User: My target is a bacterial alpha-D-phosphohexomutase C-terminal domain-containing protein. Where does this 69-residue minibinder sit on it?

Target: MVKKGKSGAEEIEAMMTRFRNNPPSELAGSKVATLYDYASLKGHSFTEGEDFSLHMPTTSNVLQYYTEDQTKVSIRPSGTEPKIKFYIEVHVPNIHTVDDLRAAEAQALEKVEKIKASLGI

Starting binder: QKTLKGLDDVFIIVIVDEDGIKPRIYPGKAISEQIIKDIEKSLEAIDNDELGLTPEELIEKYLEEEEEQ

A model of the two together, with the target as the first chain:
Amino acid sequence: MVKKGKSGAEEIEAMMTRFRNNPPSELAGSKVATLYDYASLKGHSFTEGEDFSLHMPTTSNVLQYYTEDQTKVSIRPSGTEPKIKFYIEVHVPNIHTVDDLRAAEAQALEKVEKIKASLGI
Amino acid sequence: QKTLKGLDDVFIIVIVDEDGIKPRIYPGKAISEQIIKDIEKSLEAIDNDELGLTPEELIEKYLEEEEEQ
């Protein structure tokens, strides 16, 4: 059996390759509208069916999915550990009361679980 | 019922990795400004919890004080 550390790093690399080359069509039931690849500085609009350039000062090993319901998922492997981080950003408008804020937090956490399922994680 | 003024929207950001999750709530204005700058710095700020507030901190910051009547 090969060393355990290599297996973890290979798994993370395979996950990034899958996310880059085979993005999900939906996250939590909302269509993925745009993919941003900061490593190649390229974006793809699924709604327009066209590629575009990202104007960033440097590259990063980061992928982002943006959905029609305005969820953003950023995917970033650790450079030093066999870990991959998902930054799931849920936008909730119309926050006017404390009750609104509490409901938004609960709804966002519920959506995160559905997004994890959509990503296979 | 308690009203929050100046907080029109929020972003709820959840980091998911093998160590667990920790949600943070960000005013929409603060996240928009961060996203414009640099992707690595934006994600690093989230990792270091530099912009996020707990619900209690948001309530304290944005809770409207009504008149004394």
């Amino acid at each position: 059996m090969v060393k355990k550390g290599k297996s973890g790093a290979e798994e993370i690399e395979a996950m990034m390759t899958r996310f880059r080359n085979n993005p999900p069509s939906e996250l939590a039931g909302s269509k993925v509208a745009t993919l941003y690849d900061y490593a190649s500085l390229k974006g793809h609009s699924f709604t327009e069916g066209e590629d575009f350039s990202l104007h960033m000062p440097t590259t990063s090993n980061v992928l982002q999915y943006y959905t029609e319901d305005q969820t953003k998922v950023s995917i970033r492997p650790s450079g030093t550990e066999p870990k991959i981080k998902f930054y799931i950003e849920v936008h909730v408008p119309n926050i006017h009361t404390v009750d609104d804020l509490r409901a938004a937090e609960a709804q966002a956490l519920e959506k995160v679980e559905k997004i994890k399922a959509s990503l296979g994680i | 019922q308690k009203t929050l003024k100046g907080l029109d929207d929020v972003f709820i950001i959840v980091i998911v990795d093998e160590d667990g999750i920790k949600p943070r709530i960000y005013p929409g204005k603060a996240i928009s400004e961060q996203i414009i700058k640099d992707i690595e710095k934006s994600l690093e700020a989230i990792d270091n919890d530099e912009l996020g507030l707990t619900p209690e901190e948001l309530i304290e910051k944005y809770l409207e004080e009504e008149e004394e009547q």

Advisor: Its first strand pairs with the target strand running from Phe86 to Val92. Its second helix covers the target's sheet near Arg76 and Tyr87, and its third meets the target helix bearing Val98 and Leu101. Every structure and binding verdict here comes from computation, not experiment. Mutations are always in the binder, and the residues touched are the target's.

User: Would leucine 4 to isoleucine with leucine 43 to phenylalanine disrupt binding? Loop residue Leu4 touches Val98 and Leu101, while second-helix Leu43 touches Val62, Ser74, Arg76 and Tyr87.

Advisor: Yes, predicted binding weakens. Both replacements keep the same partners, so the contacts don't explain it. The start remains the parent sequence, which changes only when a mutant improves on it.

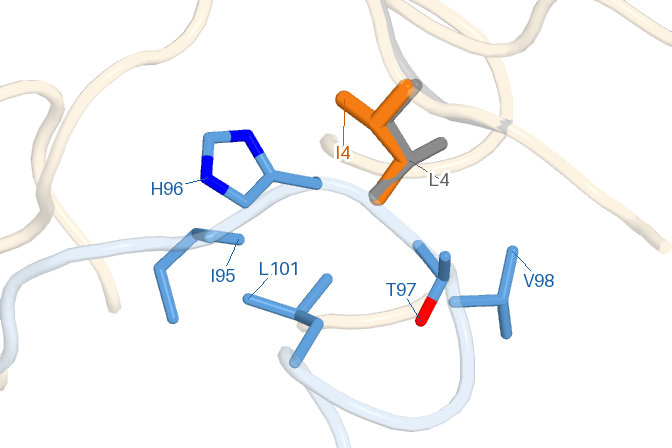
Leucine 4 to isoleucine near Val98 and Leu101, with the old side chain gray, the new orange and target residues blue. Each close-up shows one of several predicted models, with close polar atoms joined by dashes; the description keeps to bonds found in a majority of the models.

User: Can you tell me whether leucine 4 to glutamate with isoleucine 12 to arginine damages the interface? Their backbones bond to His96 and Val90 respectively, and first-strand Ile12 rests against Ala104 and Ala108.

Advisor: Yes, binding is expected to suffer. Binder Glu4 disengages, Arg12 pairs with Glu89 instead, and both backbone bonds disappear. Charges probably suit these nonpolar spots poorly.

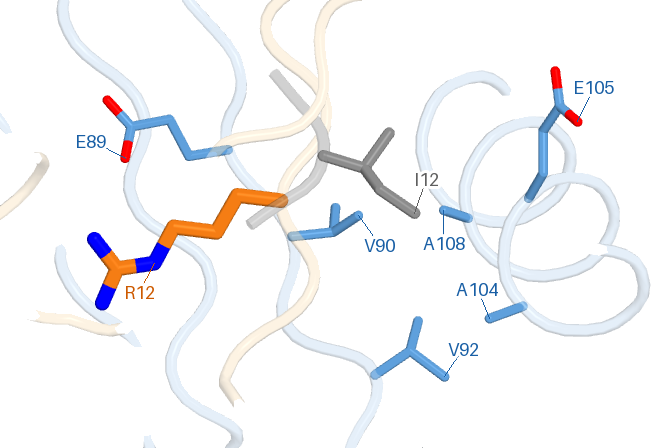
Isoleucine 12 to arginine near target Glu89, Ala104 and Ala108.

User: Is the mutant with isoleucine 13 to alanine and leucine 58 to histidine the better binder? Ile13 touches Glu89, and third-helix Leu58 touches Leu101.

Advisor: No, it is predicted worse. Alanine hardly reaches the target, while histidine still meets Leu101. Reduced hydrophobic packing at either position could be responsible.

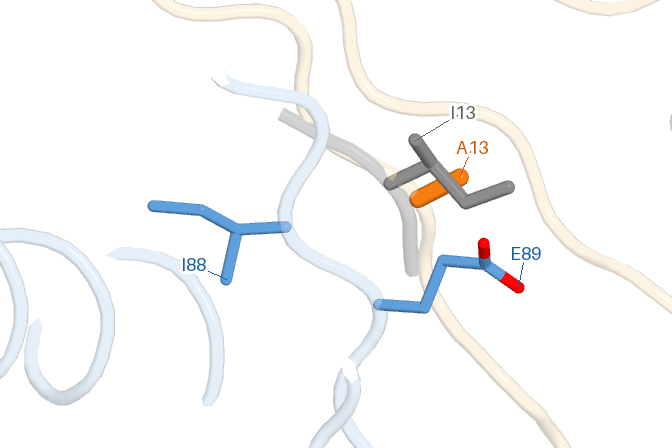
Isoleucine 13 to alanine beside target Ile88 and Glu89.

User: Would phenylalanine 11 to methionine with isoleucine 35 to alanine disrupt binding? Phe11 lies against His91, and first-helix Ile35 grazes Lys72 and Glu89.

Advisor: No, modelled binding looks undisturbed. Methionine spans Glu89 to His91, plausibly standing in for the ring, and alanine gives up only marginal contact.

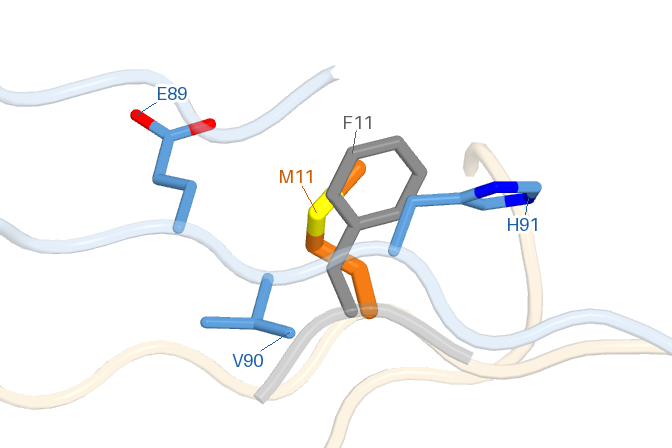
Phenylalanine 11 to methionine beside target Glu89, Val90 and His91.

User: Does isoleucine 39 to threonine with leucine 43 to methionine damage the interface? Ile39 touches Tyr38 and Val62, one helical turn from binder Leu43.

Advisor: No, binding is expected to hold. Threonine hydrogen-bonds to Tyr38, and methionine keeps leucine's partners, probably because it is similarly nonpolar.

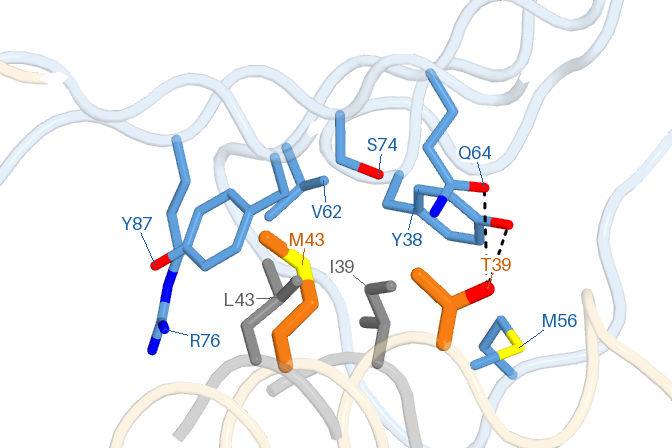
Isoleucine 39 to threonine and leucine 43 to methionine near target Tyr38, Val62 and Tyr87.

User: Does isoleucine 35 to tyrosine with isoleucine 59 to glutamine make a better binder? Ile35 is peripheral, while third-helix Ile59 covers Val98 and Leu101.

Advisor: No, it is predicted comparable. Tyrosine only brushes Lys72, and glutamine keeps Val98 but loses Leu101, apparently a tolerable loss.

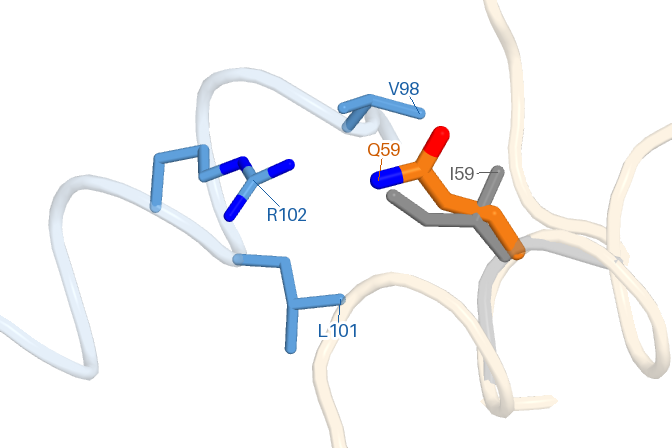
Isoleucine 59 to glutamine near target Val98 and Leu101.

User: Would valine 14 to serine with isoleucine 39 to proline disrupt binding? Val14 pairs with Ile88 and touches Val112, while Ile39 meets Tyr38 and Val62.

Advisor: No, it enhances predicted binding and becomes the parent sequence. Serine keeps valine's contacts and proline keeps Tyr38. Binder Val16 now reaches Ile88 and binder Ile21 reaches Val112, though some other contacts vanish. The binder may settle differently, but neither mutation can be credited alone.

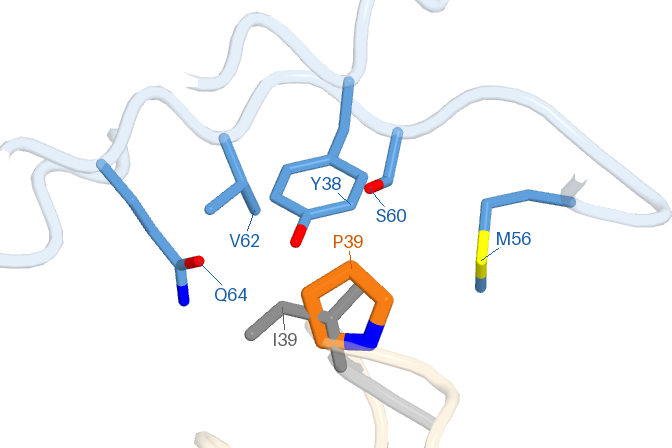
Isoleucine 39 to proline near target Tyr38 and Val62.

User: Can you tell me whether valine 10 to tryptophan with valine 16 to phenylalanine damages the interface? Both belong to the paired strand, Val10 touching Ile95 and Val16 touching Ile88 and Lys116.

Advisor: Yes, predicted binding suffers badly. Both keep their backbone bonds, and phenylalanine reaches Phe86 and Ile121, but tryptophan loses Ile95, as does the backbone of binder Asp8. The bulky rings probably disturb the strand's fit.

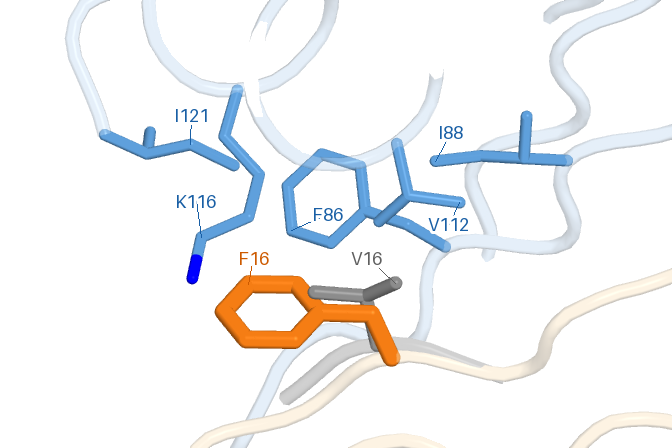
Valine 16 to phenylalanine near target Phe86, Lys116 and Ile121.

User: Is the mutant with serine 14 to phenylalanine and proline 55 to lysine better? Ser14 touches Val112, and third-helix Pro55 touches Glu105.

Advisor: No, it is predicted comparable. Phenylalanine adds Ala108 and Leu109, and lysine forms a salt bridge with Glu105. Losses elsewhere, including binder Glu56's bridge to Arg102, may offset these gains.

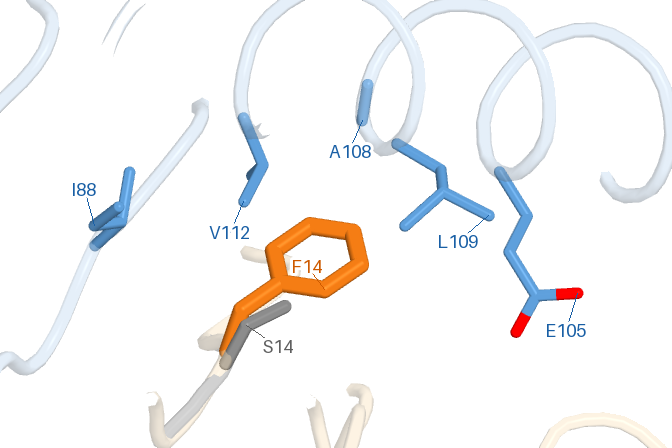
Serine 14 to phenylalanine near target Ala108, Leu109 and Val112.

User: Would phenylalanine 11 to tyrosine with glutamate 18 to aspartate disrupt binding? Phe11 meets His91, and loop residue Glu18 contacts Met1 and Val2.

Advisor: No, computed binding looks undisturbed. Tyrosine stays on His91, while aspartate bridges to Lys83 instead, seemingly an even trade.

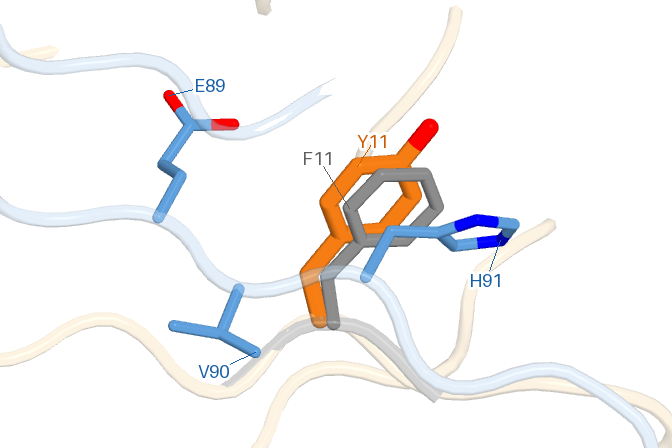
Phenylalanine 11 to tyrosine beside target Glu89 and His91.

User: Does aspartate 9 to tyrosine with proline 39 to tyrosine damage the interface? Loop residue Asp9 hydrogen-bonds to His91, and Pro39 rests on Tyr38.

Advisor: Yes, binding is expected to suffer. The rings add contacts with Pro93 and Val62 respectively, but the His91 hydrogen bond goes, and binder Glu40 no longer lies against Arg76. Those losses may outweigh the added surface.

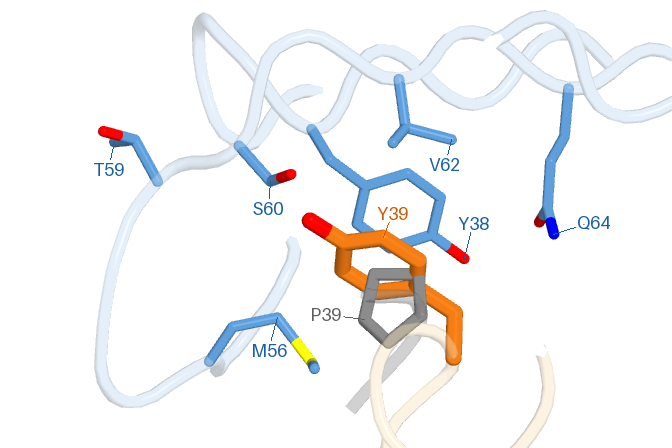
Proline 39 to tyrosine near target Tyr38 and Val62.

User: Does glutamate 40 to aspartate with leucine 63 to alanine make a better binder? Second-helix Glu40 bridges to Arg76, and loop residue Leu63 skims Val98.

Advisor: No, it is predicted comparable. Aspartate preserves the salt bridge, suggesting that charge matters more than length here, and alanine has little contact to forfeit.

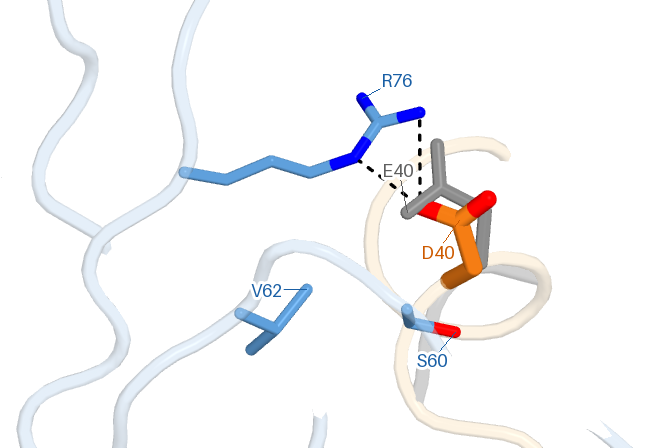
Glutamate 40 to aspartate near target Ser60 and Arg76.

User: Would phenylalanine 11 to tyrosine with aspartate 49 to glycine disrupt binding? Phe11 touches His91, while loop residue Asp49 has no lasting target contact.

Advisor: No, it enhances predicted binding, and both mutations enter the parent sequence. Tyrosine touches Glu89 as well as His91, while glycine makes no stable contact. Since the earlier tyrosine mutant shows no gain, glycine may help by relaxing the loop, but no mutant isolates it.

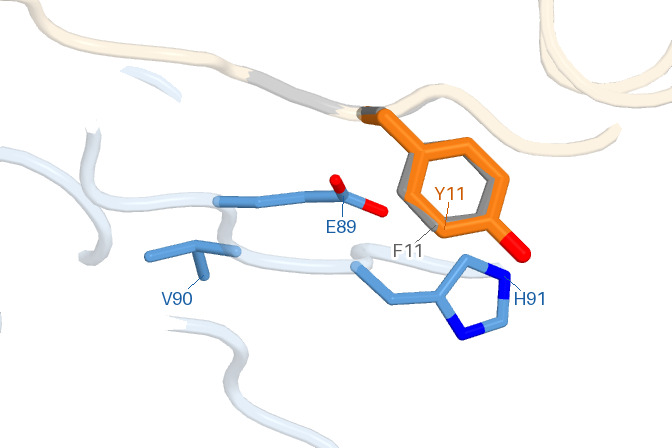
Phenylalanine 11 to tyrosine near target Glu89, Val90 and His91.

User: Can you tell me whether proline 23 to valine with proline 55 to leucine damages the interface? Second-strand Pro23 currently has no firm contact, and Pro55 touches Glu105.

Advisor: No, binding is expected to benefit, making this the parent sequence. Leucine spreads over Leu101, Arg102 and Glu105, valine grazes Glu105 and Leu109, and binder Tyr26 gains a hydrogen bond to Glu89. Broader packing or a more regular strand without proline could contribute.

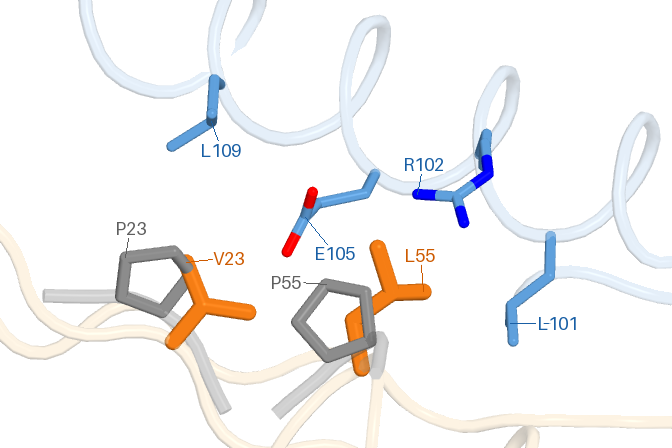
Proline 55 to leucine and proline 23 to valine near target Leu101, Arg102, Glu105 and Leu109.

User: Is the mutant with aspartate 8 to serine and isoleucine 13 to histidine better? Loop residue Asp8 makes backbone bonds with Asn94 and Ile95, and Ile13 covers Tyr87 and Glu89.

Advisor: No, it is predicted worse. Serine keeps the backbone pairing. Histidine hydrogen-bonds to Glu89 but leaves Tyr87, and binder Tyr26 loses Glu89, so the new bond may merely replace another while costing packing.

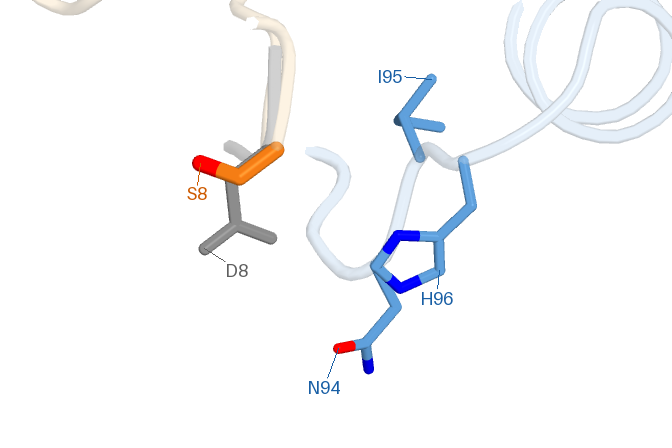
Aspartate 8 to serine beside target Asn94, Ile95 and His96.

User: Would glutamate 40 to methionine with aspartate 47 to glutamate disrupt binding? Both second-helix acids bridge to Arg76, and Asp47 also engages Lys85 and Tyr87.

Advisor: Yes, modelled binding weakens. Methionine lies against Tyr38, Ser60 and Val62, and glutamate keeps Lys85 and Tyr87. Neither pairs with Arg76, which is the likely cost.

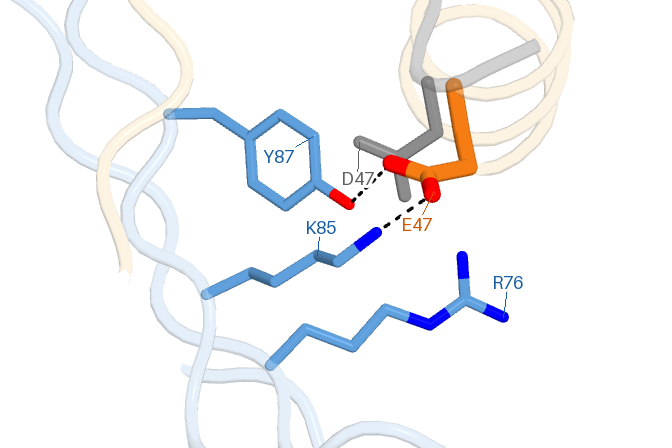
Aspartate 47 to glutamate near target Arg76, Lys85 and Tyr87.

User: Does leucine 43 to serine with isoleucine 59 to glutamine damage the interface? Leu43 covers Ser74, Arg76 and Tyr87, while Ile59 covers Val98 and Leu101.

Advisor: Yes, predicted binding suffers severely. Serine loses Ser74, glutamine loses Leu101, and binder Ser32 releases Lys72. The same glutamine is tolerated in an earlier mutant, so suspicion falls on the small, polar serine, although the backgrounds differ.

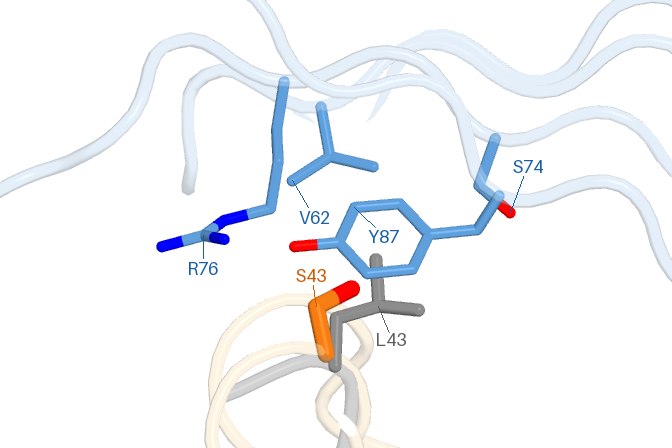
Leucine 43 to serine near target Ser74, Arg76 and Tyr87.

User: Which design comes out best, and what does this target want?

Advisor: The best design is: QKTLKGLDDVYIISIVDEDGIKVRIYPGKAISEQIIKDPEKSLEAIDNGELGLTLEELIEKYLEEEEEQ

It carries Tyr11, Ser14, Val23, Pro39, Gly49 and Leu55. It is predicted to bind far better than the start, with a confidently modelled interface.

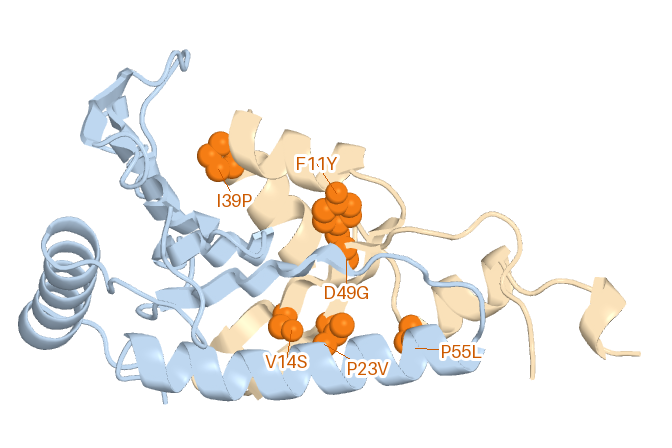
The whole final complex, with the target pale blue, the binder pale orange and side chains that differ from the start as orange spheres.

The predictions favor a binder strand paired along target Phe86 to Val92, with branched nonpolar side chains at binder positions 10, 12, 13 and 16. Positions 11 and 14 accept more variety. They also favor binder Leu4, Leu55 and Leu58 gathered around target Leu101.

On the binder's second helix, they favor leucine or methionine at 43, a compact residue at 39, and acids at 40 and 47 that reach target Arg76 and, from 47, Lys85.

Because the mutations come in pairs, individual blame is uncertain, but the predictions argue against large rings at binder positions 10 and 16, charges at 4 and 12, a small polar residue at 43, and giving up the salt bridges to target Arg76.